The target is an IPExxxVDY family protein from Flavobacterium, possibly a single domain of it: MGVQLYILLSQNLKDFMKVEFKAISESDFRETGSILLFNTERPRCYGIIFNEEISFKFGWQSDLITPEINEVSENVYSLGIDLNFAIIDFNKNSIVTNLLLDYFFYLTKLYEDYLYVITELSIIRIELVTFTIIETLYLPDIFKEIVFDKNRIEVKCFNDEIAYFAI

The starting design is a 77-residue minibinder: GKLDFDDVTEEQFDELFEKAEELVDEWMEENGYDDSEAGKAFRDLLVKRMTMGLIQIDSDGHSREEYLDEIAFYAEY

The two are predicted to dock like this:
């Protein structure tokens, strides 16, 4: 295979490896051969997250909140909705994190080498190199706001309490 | 459209909280909850959840009552 074909194949791989999300019907969810990521007890919505080579399917309950999908590193995507949070590594075509949360998912934050999964009453700190949970930080009341400082994480909650965590 | 958690001002948050109180109070009355200590604790939870839900919900064309049923289901779970 010549140098010119190698360059062309590399460019095509970048284009074909683009990750997309698509809402699908319940019947499509049942019939598609996509890899099951998660489902919920009372699903009302269904989707797939996919590239040219592989797709993952999931179901969730809320039809008023859109799943939050972020590229957390090159070709690695997080997905959070309701009580589910997952990380998919499209470089390895694998699910590297798949959590059933105790509290509703709100958002994620990237700070340095960590992904912070923010829920109603907890913050899960995930190391981006290993995709493992380093710690779970429990809040005294429902989450309102998070601020990353040089040496600490400051979390404000509904009861006006501020929780501090070491970085 | 929906708000970003990072862009919510304190004034916007207070407005959403007051709206959440109205929606939750109306929903709880319609569903027969009382003023007991347990009912008040449940109300407090629902109001906080509804406030955070109002930040996340795309307000265009969708009913808030369905979201209240959903968060109440998970609160009893």
């Amino acid at each position: 295979m010549g140098v010119q074909l190698y360059i062309l194949l590399s460019q095509n791989l970048k284009d074909f490896m683009k990750v997309e999300f698509k809402a699908i019907s319940e019947s499509d969810f049942r019939e598609t051969g996509s890899i099951l990521l998660f489902n919920t007890e009372r699903p009302r919505c269904y989707g797939i997250i996919f590239n040219e080579e592989i797709s993952f399917k999931f179901g969730w309950q809320s039809d008023l909140i859109t799943p939050e999908i972020n590229e957390v590193s090159e070709n690695v995507y997080s997905l959070g909705i309701d009580l589910n949070f997952a990380i998919i590594d499209f470089n390895k075509n694998s699910i590297v994190t798949n959590l059933l949360l105790d509290y509703f998912f709100y958002l994620t934050k990237l700070y340095e080498d960590y992904l912070y999964v923010i829920t109603e009453l907890s913050i899960i700190r995930i190391e981006l190199v290993t995709f493992t949970i380093i710690e779970t930080l429990y809040l005294p009341d429902i989450f309102k706001e998070i601020v990353f400082d040089k040496n600490r994480i400051e979390v404000k909650c509904f009861n006006d309490e501020i929780a501090y965590f070491a970085i | 459209g929906k708000l970003d958690f990072d862009d919510v001002t304190e004034e916007q948050f207070d407005e959403l909280f007051e709206k959440a109180e109205e929606l939750v109070d109306e929903w709880m009355e319609e569903n027969g909850y009382d003023d007991s200590e347990a009912g008040k604790a449940f109300r407090d939870l629902l109001v906080k959840r509804m406030t955070m839900g109002l930040i996340q919900i795309d307000s265009d064309g969708h009913s808030r009552e369905e979201y209240l049923d959903e968060i109440a289901f998970y609160a009893e779970y």

The site spans target strands and loops. Binder helices 1 and 2 meet the target's Phe158, and helix 2 also reaches Tyr106, Phe143 and the acidic Glu120 and Asp141. Helix 3 and the loop before it lie along the target loop from Gln61 to Ile65. All structures and binding outcomes here are computed, and none has been tested by experiment. Each trial mutates the reference, the best design so far.

## Trial 1: D14E and F42L

Neither the binder's Asp14, in helix 1, nor its Phe42, in helix 2, has a steady target contact. Should the binder carry D14E and F42L, its predicted affinity holds steady. Glu14 and Leu42 also stay clear of the target, and keeping the acidic and hydrophobic character of these positions probably disturbs little. The reference is unchanged.

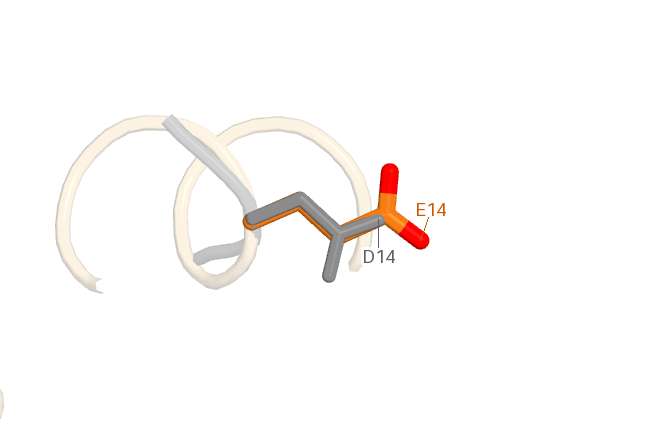
Close-up of D14E, with the old side chain gray and the new one orange; target residues, blue in these close-ups, are too distant to appear here. In every panel, a dashed line is a polar contact in that particular model; some don't hold up in repeat predictions, and the text doesn't count them.

## Trial 2: F17Y and R49W

The binder's Phe17 rests against target Phe158. Its Arg49, in helix 2, touches target Phe104 and forms a salt bridge with Glu120. If F17Y and R49W are introduced, the predicted verdict is severe impairment. The model finds no reliable binding pose. The added hydroxyl or the bulky indole may fit poorly, but their effects cannot be separated here. Both are dropped.

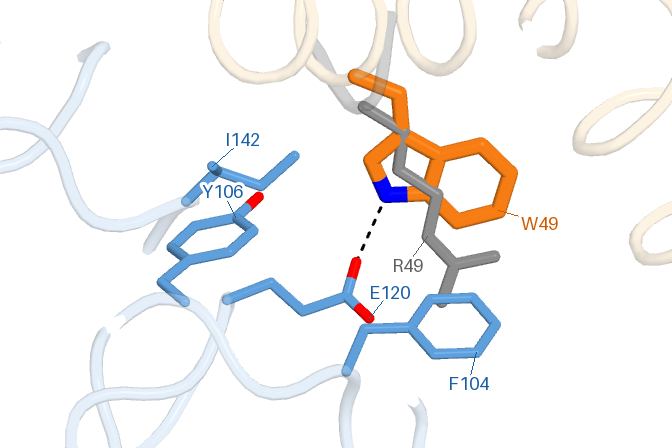
R49W with target Phe104, Tyr106, Glu120 and Ile142.

## Trial 3: K48E and Y74V

Binder Lys48, in helix 2, pairs with target Asp141 and lies against Ile142 and Phe158. Binder Tyr74, in helix 3, hydrogen-bonds to target Gln61 and touches Leu83 and Phe104. Introduced together, K48E and Y74V are a large setback for predicted binding. The complex becomes uncertain. Glutamate would face a like charge, and valine lacks tyrosine's reach and hydroxyl, so either could be responsible. Neither is kept.

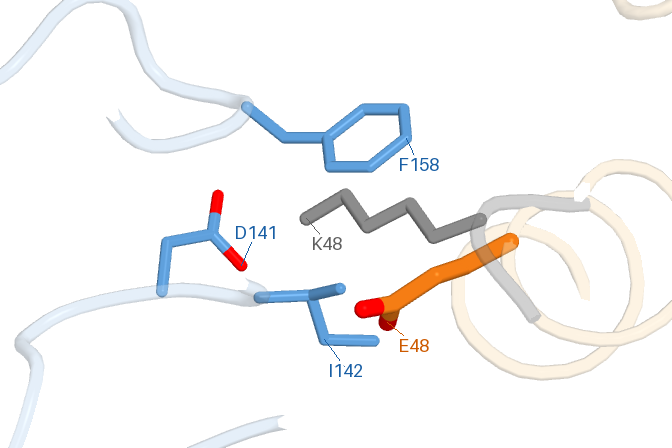
K48E overlaid on the reference pose, with target Asp141, Ile142 and Phe158.

## Trial 4: H62N

The binder's His62, in the loop before helix 3, leans on target Leu64. In the model, H62N neither helps nor hurts binding appreciably. Asn62 has no steady contact, but binder Ser63 now meets Leu64, Glu10 forms a salt bridge with target Lys144, and Lys48 packs against Asp141. The histidine contact seems dispensable, perhaps because these gains offset it. The reference keeps His62.

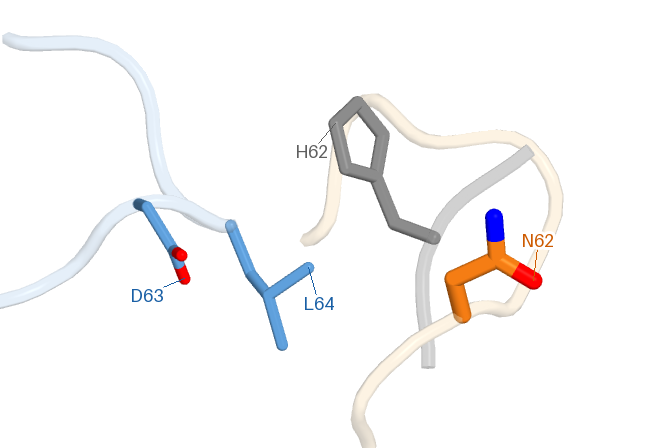
H62N with target Asp63 and Leu64.

## Trial 5: R49I

Binder Arg49 lies against target Phe104 and pairs with Glu120. Should the binder carry R49I, its predicted affinity rises sharply. Ile49 gives up the salt bridge and packs against Glu120 and Ile142. Binder Leu45 also reaches target Ile142, and Met52 reaches Lys144. In helix 3, Tyr67 loses target Ile65, while Glu70 loses its Arg44 salt bridge and its packing on Ser62. A compact hydrophobic side chain may let helix 2 settle more closely in this design. The variant becomes the reference.

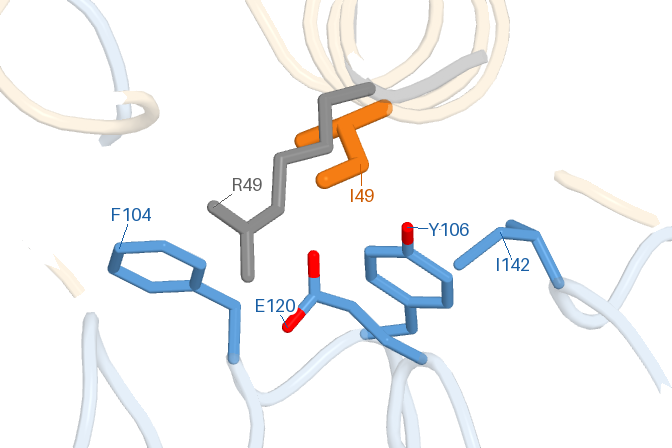
R49I with target Phe104, Tyr106, Glu120 and Ile142.

## Trial 6: F13R and H62Y

Binder Phe13, in helix 1, packs against target Lys144 and Phe158, while His62 touches Leu64. If F13R and H62Y are introduced, the modeled verdict is heavy impairment. No dependable pose emerges. Arginine would bring positive charge beside Lys144, though this pair cannot exclude a cost from Tyr62. Both are discarded.

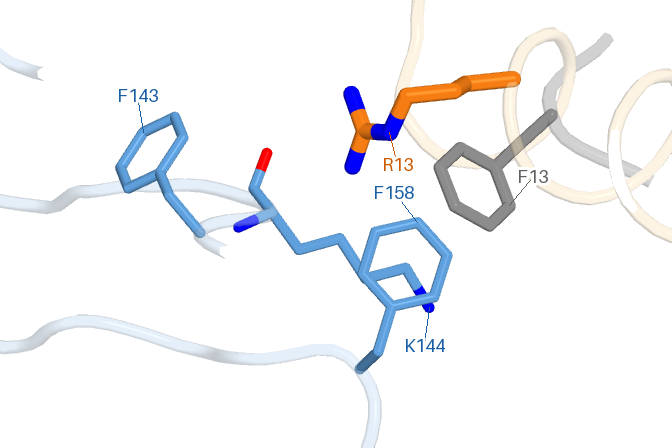
F13R overlaid on the reference pose, with target Phe143, Lys144 and Phe158.

## Trial 7: K48L and Y77S

Binder Lys48 bridges to target Asp141 and touches Ile142 and Phe158. The terminal Tyr77 rests on target Phe104. In this binder, K48L with Y77S is a major setback for predicted binding. The model cannot place the variant with confidence. Leucine cannot form the salt bridge and serine offers no ring to Phe104, and either loss might matter. The reference stands.

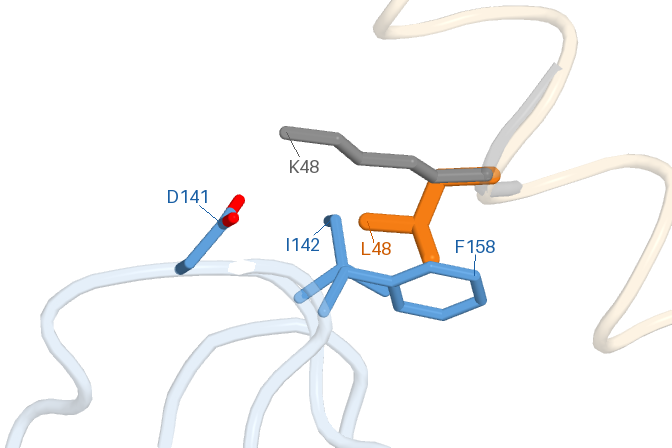
K48L overlaid on the reference pose, with target Asp141, Ile142 and Phe158.

## Trial 8: Q56T and E76L

Binder Gln56, in helix 2, touches target Ile65 and Tyr106. Glu76, in helix 3, forms a salt bridge with target Arg42. Evaluated together, Q56T and E76L greatly hurt predicted binding. The pose is unresolved. Threonine is shorter and less suited to a helix, while leucine removes a charge pair, leaving two plausible causes. Neither is carried forward.

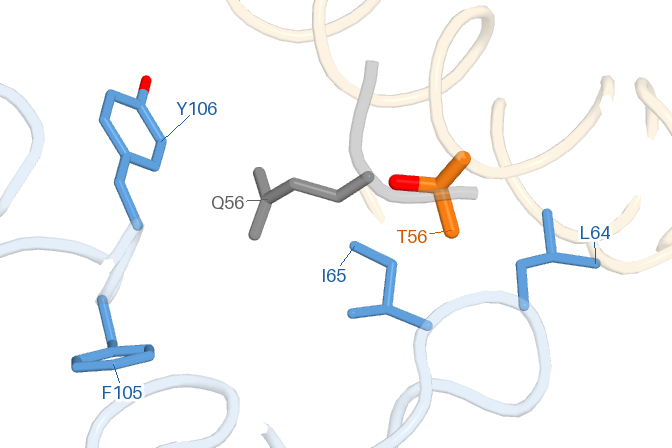
Q56T overlaid on the reference pose, with target Leu64, Ile65, Phe105 and Tyr106.

## Trial 9: Y67A and Y77H

Binder Tyr67, in helix 3, packs against target Leu64, and Tyr77 against Phe104. Should the binder carry Y67A and Y77H, its expected affinity falls steeply. Ala67 only grazes Leu64, while His77 still meets Phe104. Alanine may leave too little bulk to support helix 3, or histidine may be a poorer partner for the phenyl ring. Both tyrosines stay.

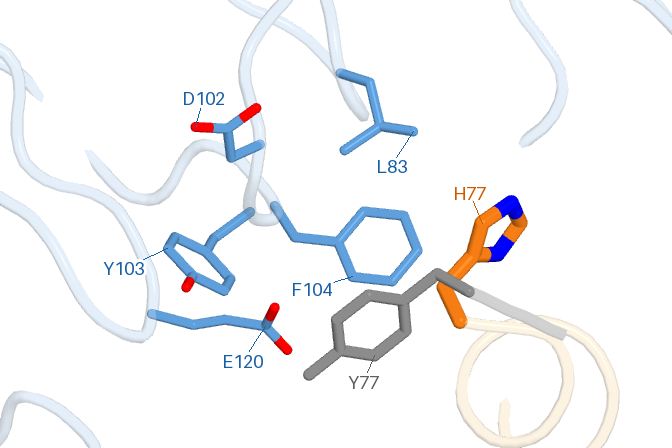
Y77H with target Leu83, Asp102, Tyr103, Phe104 and Glu120.

## Trial 10: F13R

Binder Phe13 contacts target Lys144 and Phe158. If F13R is introduced alone, the computed verdict is severe impairment. Again there is no trustworthy pose, so this mutation could account for trial 6 without H62Y. Trading aromatic packing for a positive charge near a lysine is the likely cause. Phe13 is retained.

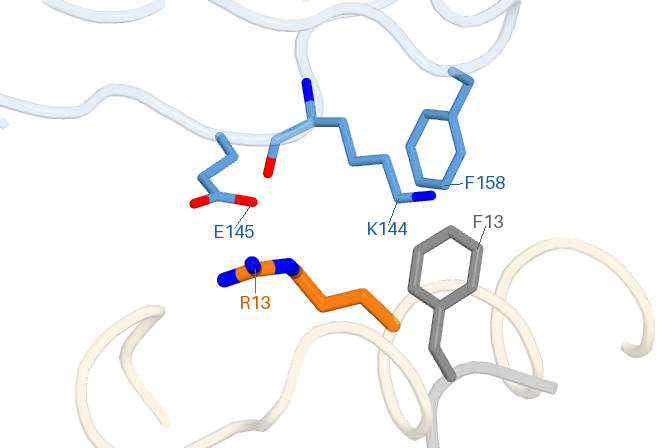
F13R with target Lys144, Glu145 and Phe158.

## Trial 11: K48Y

Binder Lys48 lays its chain along target Ile142 and Phe158 and pairs its charged tip with Asp141. Introduced into this binder, K48Y is a large setback for predicted binding. No convincing complex forms in the model. Glutamate, leucine and tyrosine all lack the positive charge, which suggests the salt bridge matters, although only tyrosine is tested alone and its bulk may contribute. Lys48 stays.

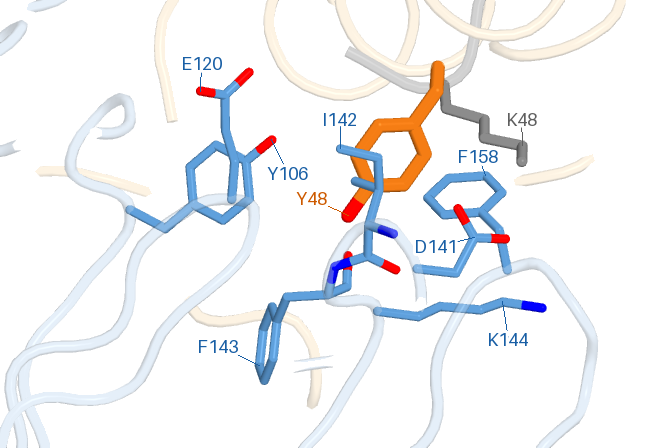
K48Y overlaid on the reference pose, with nearby target residues including Asp141, Ile142 and Phe158.

## Trial 12: D6L and F73R

Binder Asp6, in the opening loop, pairs with target Lys109. Phe73, in helix 3, packs against target Gln61, Asp82 and Phe104. In the calculation, D6L with F73R hurts binding badly. The binder's placement becomes unreliable. Leucine forfeits a salt bridge, and arginine replaces an aromatic ring near target Arg44, so the blame could lie with either. Both are set aside.

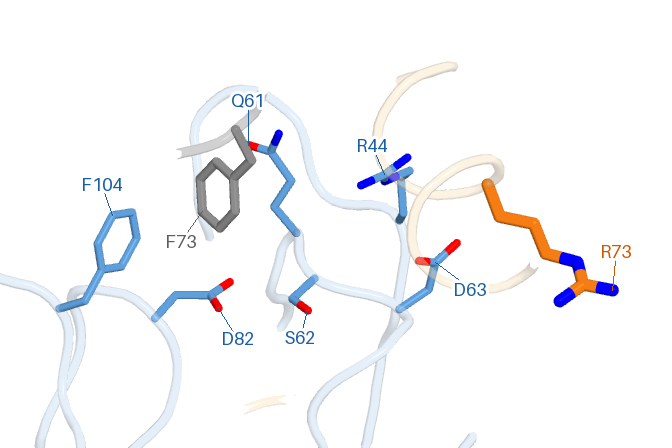
F73R overlaid on the reference pose, with target Arg44, Gln61, Ser62, Asp63, Asp82 and Phe104.

## Trial 13: I57T and D58Y

In the loop after helix 2, binder Ile57 touches target Leu64 and Ile65, and Asp58 just brushes Leu64. Should the binder carry I57T and D58Y, its predicted affinity drops sharply. Thr57 keeps both neighbors, and Tyr58 finds no steady partner. Binder Tyr77 gains target Tyr103 and a hydrogen bond to the Asp102 backbone, but Met52 loses Lys144, Gln56 loses Tyr106 and Glu66 loses Leu64. A more polar residue at 57 or a reshaped loop might loosen the fit. Neither mutation is kept.

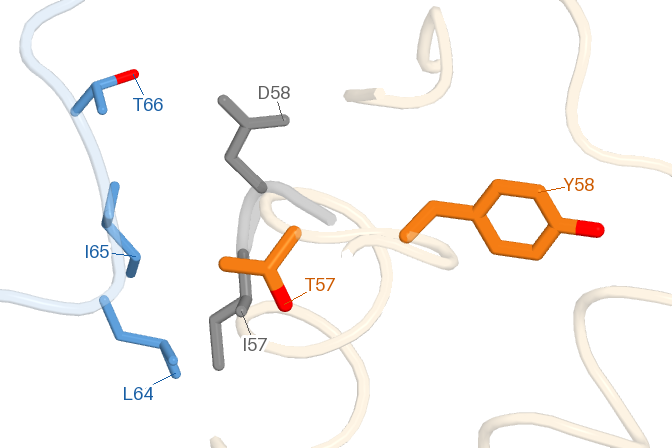
I57T and D58Y with target Leu64, Ile65 and Thr66.

## Trial 14: F17Y

Binder Phe17 rests against target Phe158. If F17Y is introduced alone, the predicted verdict is impairment, clear but milder than in trial 2. Tyr17 still meets Phe158, so the contacts do not explain the decline. Burying its hydroxyl in a hydrophobic setting may be costly. The reference keeps Phe17.

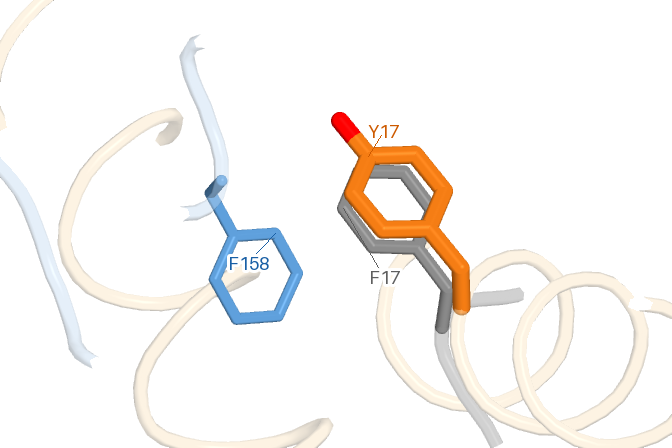
F17Y with target Phe158.

## Trial 15: I49R and Y67L

Binder Ile49 packs against target Glu120 and Ile142, and Tyr67 against Leu64. Introduced together, I49R and Y67L are an improvement for predicted binding. Arg49 regains Phe104 and the Glu120 salt bridge, while Leu67 makes only glancing contact with Leu64. Binder Phe73 gains target Ser62, whereas Leu45 loses Ile142, Met52 loses Lys144 and Gln56 loses Tyr106.

This variant becomes the reference. Since I49R undoes the earlier mutation, it differs from the start only by Y67L, which isolates a large predicted gain for leucine in that setting. Ala67 touches the target just as lightly, so direct contact does not explain it. Leucine's intermediate size may seat helix 3 better.

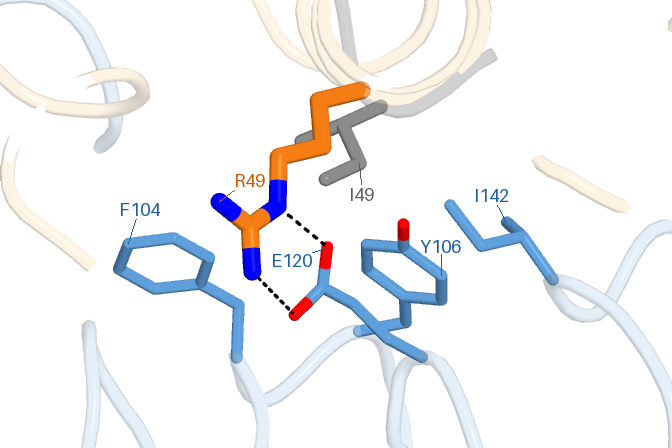
I49R with target Phe104, Tyr106, Glu120 and Ile142.

## Trial 16: I57M

Binder Ile57 contacts target Leu64 and Ile65. When evaluated, I57M neither helps nor hurts predicted binding much. Met57 keeps Leu64 and lets go of Ile65, while binder Gln56 gains Tyr106 and Glu66 gains Leu64. A different hydrophobic side chain seems acceptable here. The reference retains Ile57.

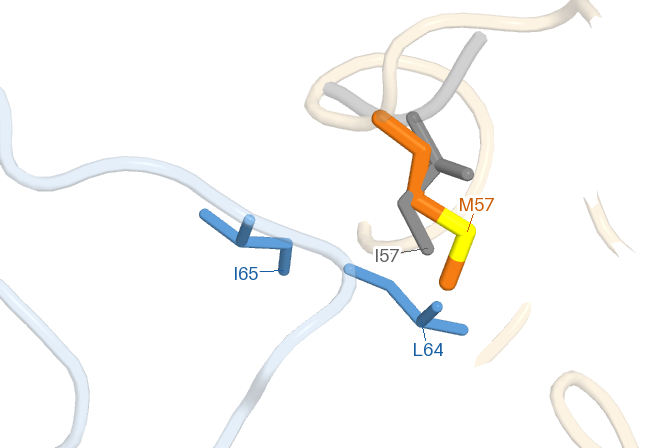
I57M with target Leu64 and Ile65.

## Trial 17: M52W and E66W

Binder Met52, in helix 2, sits among target Tyr106, Phe143 and Phe158. Glu66, in helix 3, scarcely reaches target Leu64. Should the binder carry M52W and E66W, its predicted affinity falls steeply. Trp52 keeps the aromatic neighbors and hydrogen-bonds to the Phe143 backbone, and Trp66 packs against Asp63 and Leu64. These added contacts do not explain the loss, though either large ring could strain the fit. Both are dropped.

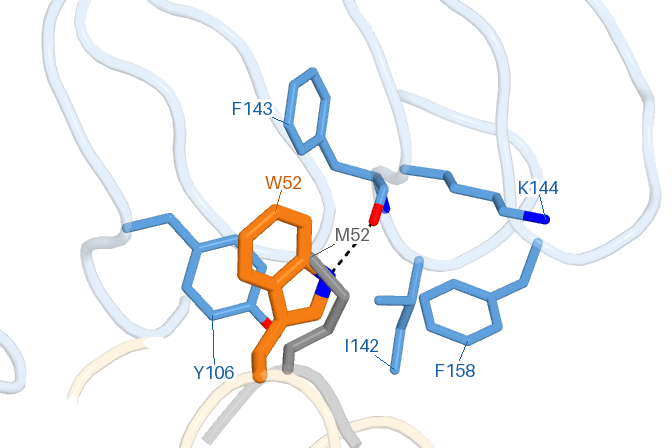
M52W with target Tyr106, Ile142, Phe143, Lys144 and Phe158.

## The best design

The best design comes from trial 15 and carries Y67L as its only net mutation: GKLDFDDVTEEQFDELFEKAEELVDEWMEENGYDDSEAGKAFRDLLVKRMTMGLIQIDSDGHSREELLDEIAFYAEY

Its modeled interface is confident, and it is predicted to bind far better than the start.

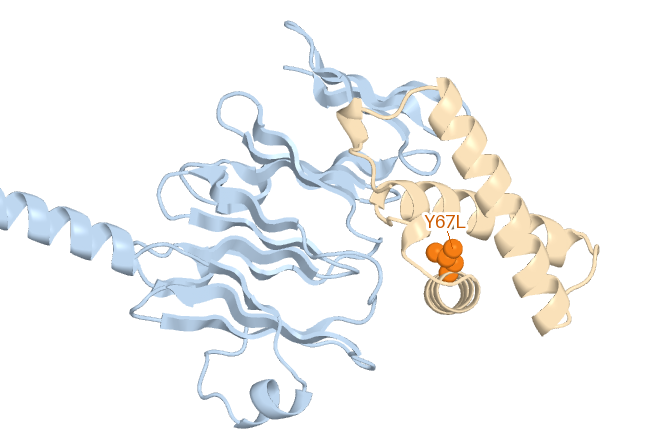
The final complex, with the target pale blue, the binder pale orange and the side chain that differs from the start as orange spheres.

## What the target wants

The predictions favor hydrophobic packing around target Phe158, supplied by binder Phe13, Phe17 and Met52, with a flexible, positive Lys48 beside target Asp141. Single mutations argue against arginine at 13 and tyrosine at 17 or 48. At binder position 49, isoleucine is favored alongside Tyr67, but arginine paired with target Glu120 serves in the best design. Leucine is the preferred residue at 67, and its combination with Ile49 is untested.

Elsewhere in the model, binder Phe5 covers target Tyr106 and Leu107, Ile57 covers Leu64 and Ile65, and Phe73, Tyr74 and Tyr77 gather around Phe104. Binder Asp6 and Glu76 pair with target Lys109 and Arg42. Evidence for keeping these rings and charges comes only from contacts and paired mutations. Methionine at 57, asparagine at 62 and conservative changes at 14 and 42 appear tolerated. The predictions caution against stripping salt bridges indiscriminately and against adding bulky rings simply to gain contacts.